Interviewer: The target is the RapH N-terminal domain-containing protein from Bacillus altitudinis.

Target sequence: MASIPSPVVAIKINEWYKHIKRFNVKEAQKLREEVRKEINVMEEDEQAVLYFQLMEFRHQLMTDYVQPSKEPLEKSDYLKAIEGQGKKMSAIILF

Starting nanobody, numbered sequentially along the chain: DVQLVESGGGLVQPGGSLRLSCAASESPLSVNKIAWYRQGPGEQRELVAVILVTDTLEYADSVKGRFTISRDNAKNMVYLLMSNLRPEDTAVYYCNRRPDDPWGQGTQVTVSS

In silico complex, binder last:
């Protein structure tokens, strides 16, 4: 089937981030679900997938802030895997 | 261009279980869809299970309820846990991102008494 262009998905990830920053939990969750569906049928774009994965992490930080847990957040295995490839700087900037 | 290596195959009795492994040495599997395929004697390669970048799982009807695909991002591994194995599951099993990528050597699973 036809794939979704990655810029279309990236735009929706930007909107998801706006709600994360404002702690609009319900809207952020709605957009997260929409992005998860679209990223699975998106054209191949590793940078868009990286952006999605970082936004998943930011979403988790938001939910932990509003409903604190005793368990500390851990850097995702994905972020650990990319640290030696120069993508680490992009991930840091996004936080 | 990612080189994937399959392992964990063997000879098992009907009803038995086996866990296959898919390893990559240089590229994170977490940013890719990873699928297991199999090719039985005289058959075309067929899709068995998929793990998407969102960790959504998909299975061929013939293996639903018996096979489980999973991912361990810390070890950069994808697994296929096969349970309640049947003779028709006998095949060479491969993991790959997509059919156009180079195939590995695969791992042989033989289900026989």
């Amino acid at each position: 089937m036809a794939s979704i262009p990655s810029p279309v998905v990236a735009i929706k990830i930007n909107e998801w981030y706006k709600h994360i920053k404002r702690f609009n939990v319900k809207e952020a969750q709605k957009l997260r679900e929409e992005v998860r569906k679209e990223i699975n049928v998106m054209e191949e774009d590793e940078q868009a997938v990286l952006y999605f994965q970082l936004m998943e992490f930011r979403h988790q930080l938001m939910t932990d802030y509003v409903q604190p847990s005793k368990e500390p957040l851990e850097k995702s295995d994905y972020l650990k895997a990319i640290e030696g490839q120069g993508k680490k700087m992009s991930a840091i900037i996004l936080f | 261009d990612v080189q994937l290596v399959e392992s964990g195959g063997g000879l098992v009795q009907p009803g038995g279980s086996l866990r296959l492994s898919c390893a990559a040495s240089e590229s994170p599997l977490s940013v890719n869809k990873i699928a297991w395929y199999r090719q039985g004697p005289g058959e075309q390669r067929e899709l068995v299970a998929v793990i998407l970048v969102t960790d959504t799982l998909e299975y061929a009807d013939s293996v639903k309820g018996r096979f489980t695909i999973s991912r361990d991002n810390a070890k950069n591994m994808v697994y296929l846990l096969m349970s309640n194995l049947r003779p028709e599951d006998t095949a060479v099993y491969y993991c790959n991102r997509r059919p156009d990528d180079p195939w590995g050597q695969g791992t042989q699973v033989t289900v026989s008494s």

All structures and binding outcomes here are computed, not measured.

How does a mutant with the nanobody edits V31H and T56F fare?

Designer: It is a poorer predicted binder, so the parent sequence stays. V31, in CDR1, rests against the target's E46, V49 and L50, while T56, in CDR2, has no steady partner. The mutant has no reliable pose. A polar ring may suit that largely hydrophobic patch badly, but the two edits cannot be separated here.

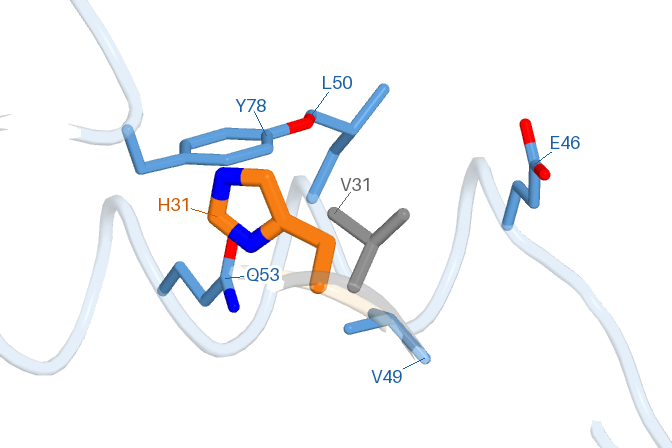
V31H laid onto the parent's pose, with the old side chain gray, the new one orange and target residues E46, V49, L50, Q53 and Y78 blue. Only one of the repeated predictions is pictured each time, with dashes for its possible hydrogen bonds; some don't hold up in repeat predictions, and the text doesn't count them.

Interviewer: What about V53I, in CDR2?

Designer: That gives a better predicted binder, which becomes the parent sequence. Valine touches the target's I39 and V49. Isoleucine keeps both and also reaches F52, and the backbone at binder positions 53 and 54 gains hydrogen bonds to target N40. The extra carbon probably fills this hydrophobic surface more fully.

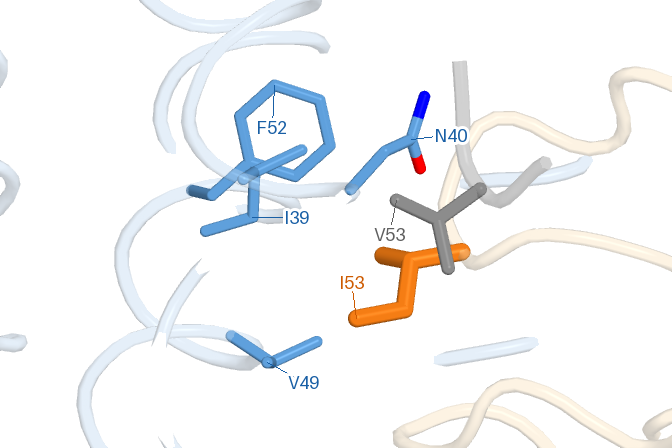
V53I with target residues I39, N40, V49 and F52.

Interviewer: And L52V together with R98D?

Designer: This mutant is a far poorer predicted binder. In the parent sequence, L52 lies against target N40, and R98, in CDR3, forms a salt bridge with target E44. The mutant cannot be placed with confidence. Valine shortens the reach toward N40 and aspartate could repel E44, so either edit might contribute.

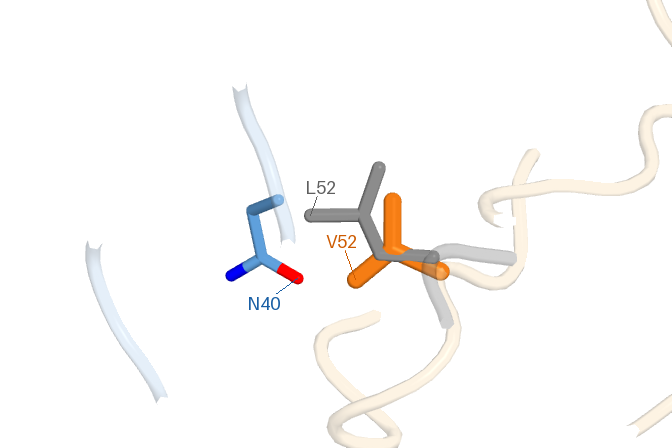
L52V beside target N40.

Interviewer: What does V31P do?

Designer: It makes a poorer predicted binder, with no dependable pose. Proline restricts the backbone and removes its amide hydrogen, so it may distort the loop that holds valine against the target's E46, V49 and L50.

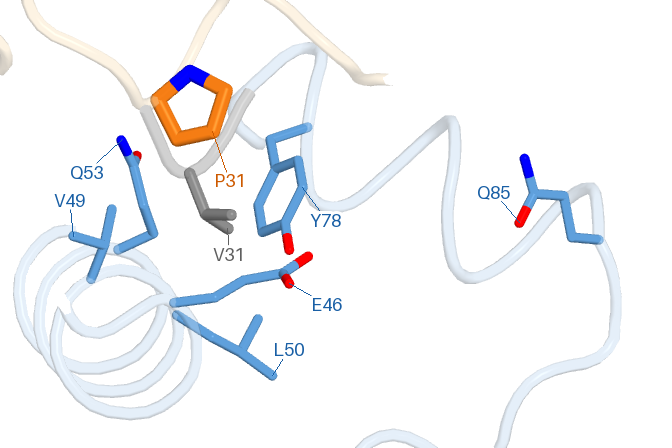
V31P with nearby target residues, including E46, V49 and L50.

Interviewer: How do P28Q and T54Q do as a pair?

Designer: The result is a poorer predicted binder. Binder P28 only grazes target E46, but T54 nestles against the target's R36, N40 and F52, hydrogen bonding to N40 through both side chain and backbone. The new contacts are uncertain. Glutamine may be too long for threonine's niche, though P28Q could also matter.

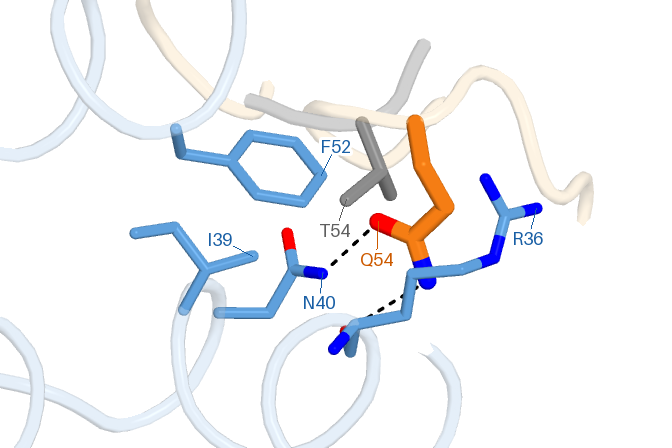
T54Q with target residues R36, I39, N40 and F52.

Interviewer: And T54I alone?

Designer: It too is a poorer predicted binder, and its pose is unresolved. Isoleucine branches as threonine does, but it is larger and has no hydroxyl to offer target N40. Both replacements at this position fit a preference for a small side chain that can hydrogen bond.

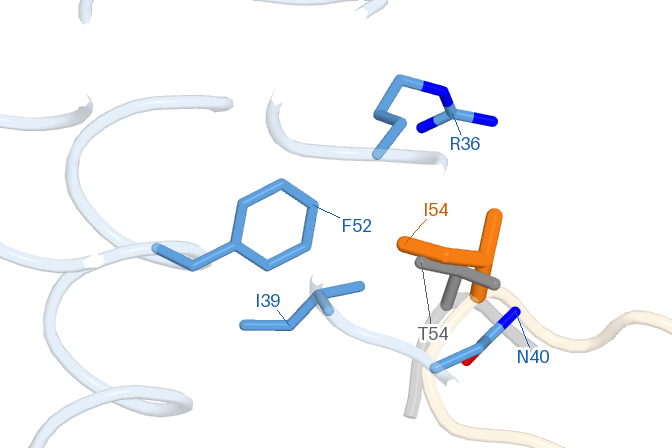
T54I among target residues R36, I39, N40 and F52.

Interviewer: What happens next door, with D55L?

Designer: A poorer predicted binder comes out. Binder D55 has no lasting contact with the target, and the mutant has no trustworthy pose, so the contacts do not explain the loss.

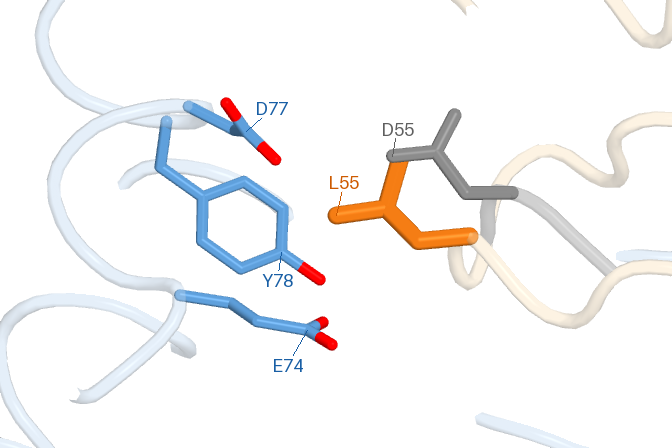
D55L with target residues E74, D77 and Y78.

Interviewer: How about S30N, in CDR1?

Designer: Compared with the parent sequence, it is a poorer predicted binder. S30 hydrogen bonds to target Q53 through its backbone, which asparagine could do in principle. The larger side chain may crowd the site or alter the loop, but there is no firm pose to confirm that.

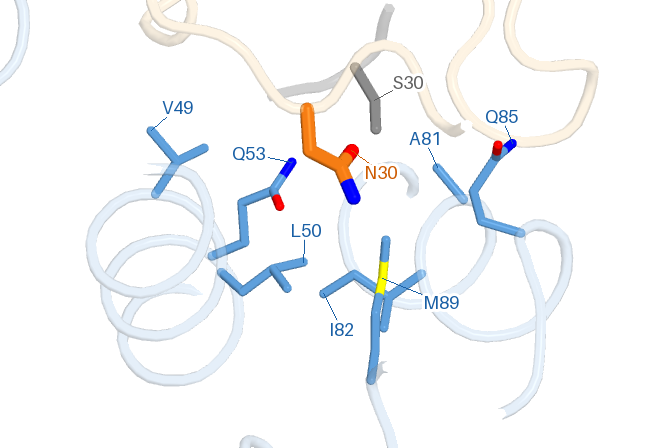
S30N with surrounding target residues, including V49, L50 and Q53.

Interviewer: What does V31H do by itself?

Designer: It yields a poorer predicted binder even without T56F. Valine's fit against the target's E46, V49 and L50 gives way to an uncertain pose. This supports the idea that the patch prefers an aliphatic side chain to a polar ring.

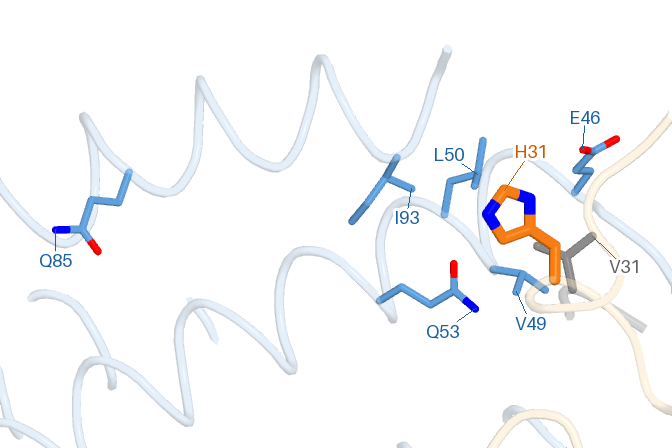
V31H near target residues including E46, V49, L50 and Q53.

Interviewer: And P28I with R98N?

Designer: This is about as good a predicted binder as the parent sequence, and neither edit is kept. I28 loses proline's faint touch on target E46, and N98 only brushes target E44, where arginine makes a salt bridge. The pose also shifts. Binder S27 leaves target E46 for A81, binder V31 loses E46 and V49, and binder E26 comes near the like-charged E46. Meanwhile, the backbone of binder L29 gains a hydrogen bond to target Q53. The new contacts may offset the losses.

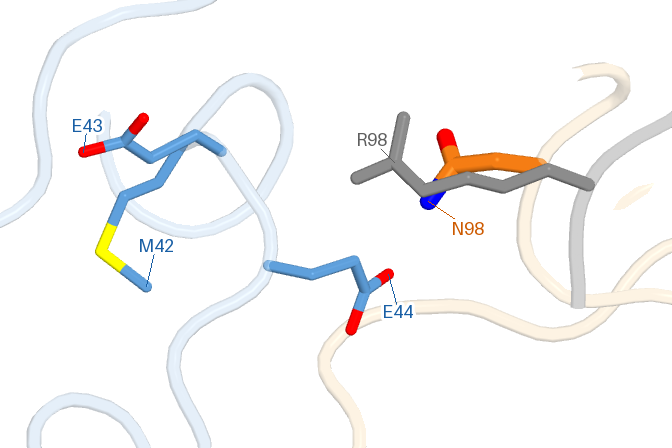
R98N with target residues M42, E43 and E44.

Interviewer: What comes of V31L with N32Y?

Designer: The mutant is a far better predicted binder, and both edits join V53I in the parent sequence. L31 covers the same target residues as valine, E46, V49 and L50, perhaps more snugly. N32 only skims the target's E44 and E46, whereas Y32 lies against E46 and hydrogen bonds to it. Binder S27 gives up its own hydrogen bond to E46. Both larger side chains could improve the fit, so neither gets the credit alone.

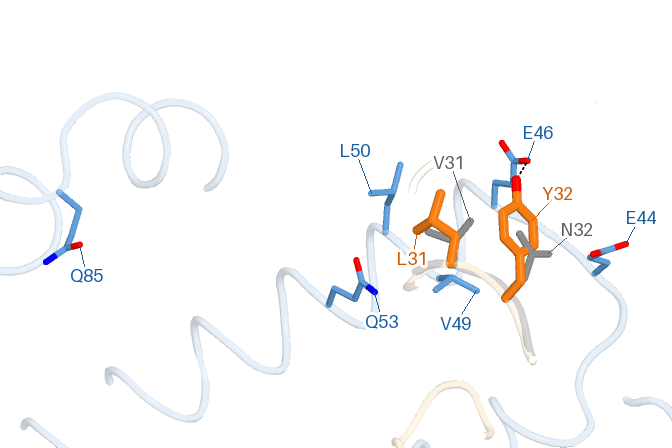
V31L and N32Y with target residues including E44, E46, V49 and L50.

Interviewer: How does T56E compare?

Designer: It is neither a better nor a poorer predicted binder to any clear degree, so threonine stays. Glutamate turns a glancing contact with target N40 into a hydrogen bond. The cost of drawing a charged group out of water may cancel that gain.

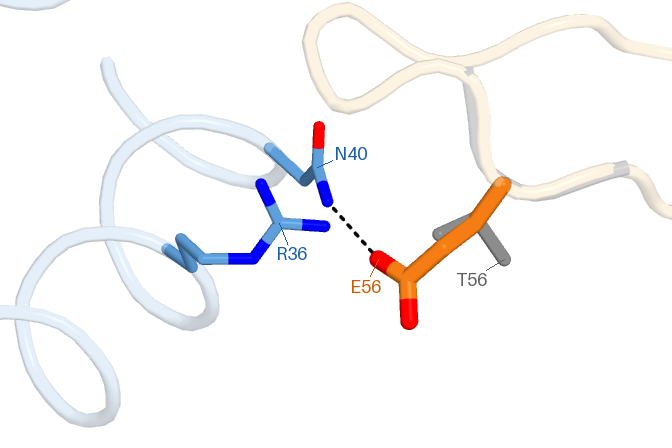
T56E with target R36 and N40, the old binder laid onto the new pose.

Interviewer: What about R98D on its own?

Designer: That edit makes a far poorer predicted binder. The salt bridge to target E44 disappears, the pose moves, and D98 pairs with target K21 instead. Repulsion from E44 is a plausible cause, since the mutant with neutral asparagine here holds level, albeit with another edit and an earlier parent sequence.

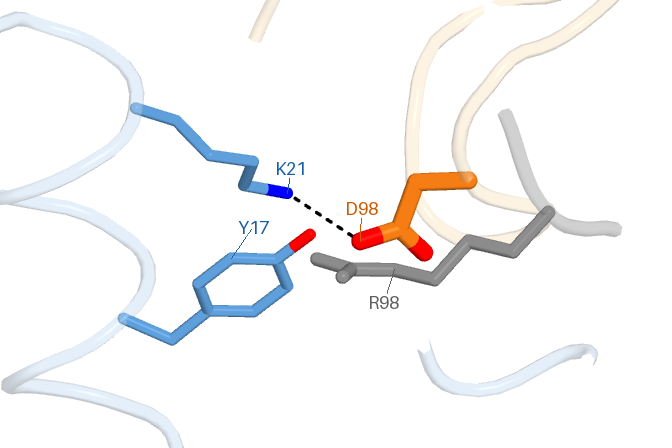
R98D with target Y17 and K21, the old binder laid onto the new pose.

Interviewer: And if S30R accompanies R98D?

Designer: Again the mutant is a far poorer predicted binder. No convincing pose replaces the one in which S30 bonds to target Q53 and R98 pairs with target E44. R98D alone is enough for a large loss, so this says little about arginine at position 30, except that it brings no rescue.

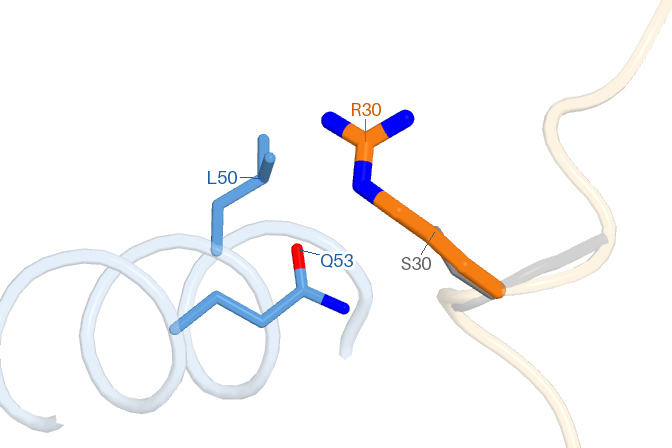
S30R laid onto the parent's pose, with target L50 and Q53.

Interviewer: What does Y32D do?

Designer: It leaves a comparable predicted binder, and the parent sequence keeps tyrosine. The ring's contacts with target E46 go, and aspartate sits near the like-charged target E44. The binder's arginines seem to compensate: R97 gains a salt bridge to E46, while R98 trades its salt bridge for close contact with E44 and a hydrogen bond to the backbone of target M42. Tyrosine therefore looks replaceable when L31 is present.

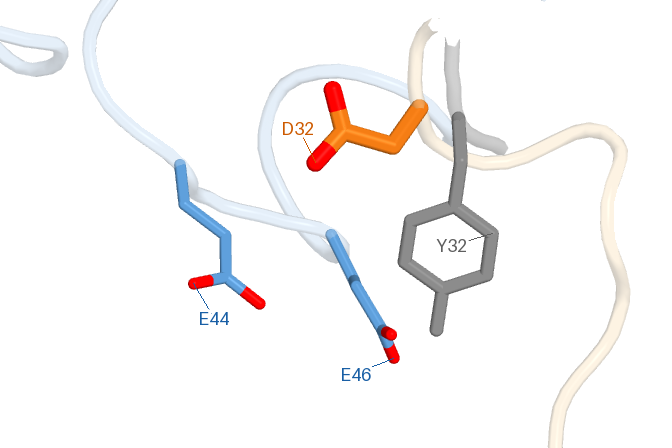
Y32D with target residues E44 and E46.

Interviewer: How about P28K plus L52Y?

Designer: As a predicted binder it is essentially unchanged, and neither edit is carried forward. Position 28 has no stable partner as proline or lysine, and tyrosine at 52 leans on target N40 as leucine does. The larger ring appears to fit without adding anything.

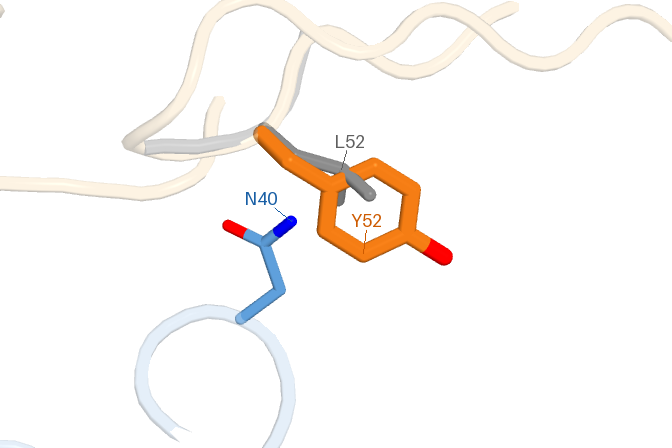
L52Y beside target N40.

Interviewer: And D101R, in CDR3?

Designer: This one is a better predicted binder and becomes the parent sequence. Neither aspartate nor arginine holds a steady contact with the target, though binder K33 gains a hydrogen bond to the backbone of target N40. The effect seems indirect. The charge reversal may suit the target's acidic stretch around E44 and E46, or it may adjust the loops.

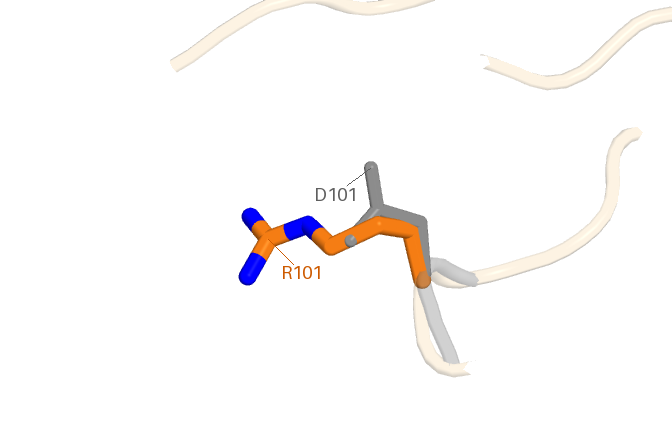
D101R, the old binder laid onto the new pose, with no target residue close enough to draw.

Interviewer: Which design is best overall?

Designer: The one carrying V31L, N32Y, V53I and D101R. It is a far better predicted binder than the start, and its interface is modelled with confidence.

Final sequence: DVQLVESGGGLVQPGGSLRLSCAASESPLSLYKIAWYRQGPGEQRELVAVILITDTLEYADSVKGRFTISRDNAKNMVYLLMSNLRPEDTAVYYCNRRPDRPWGQGTQVTVSS

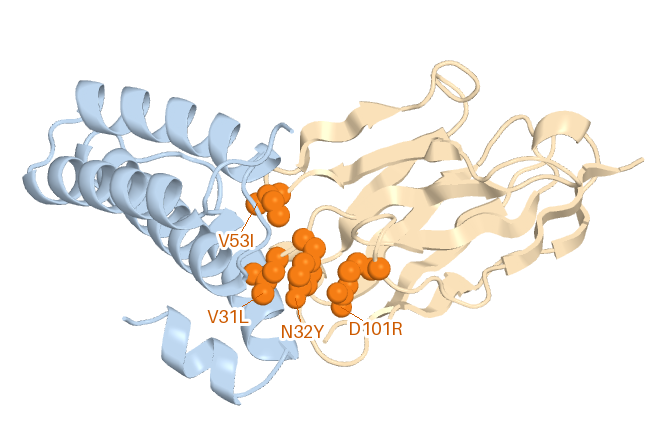
The whole final complex, with the target pale blue, the binder pale orange and side chains that differ from the start as orange spheres.

Interviewer: What does this target want from a binder?

Designer: The predictions favor aliphatic side chains against the target's helices: isoleucine at binder position 53 for I39, V49 and F52, and leucine at 31 for E46, V49 and L50. Leucine's gain comes together with tyrosine at 32, where aspartate does about as well. They also favor small polar residues, with threonine at 54 hydrogen bonding to target N40 and serine at 30 presenting its backbone to target Q53. At 52, leucine or tyrosine can rest on N40.

In CDR3 they favor positive charge. Binder R97 and R98 both pair with target E44 in the final model, and arginine at 101 helps without a steady contact.

Above all, they argue against aspartate at 98. They also disfavor histidine or proline at 31, asparagine at 30, isoleucine and possibly glutamine at 54, and leucine at 55. An added hydrogen bond, as at 56, is not in itself enough to make a better predicted binder.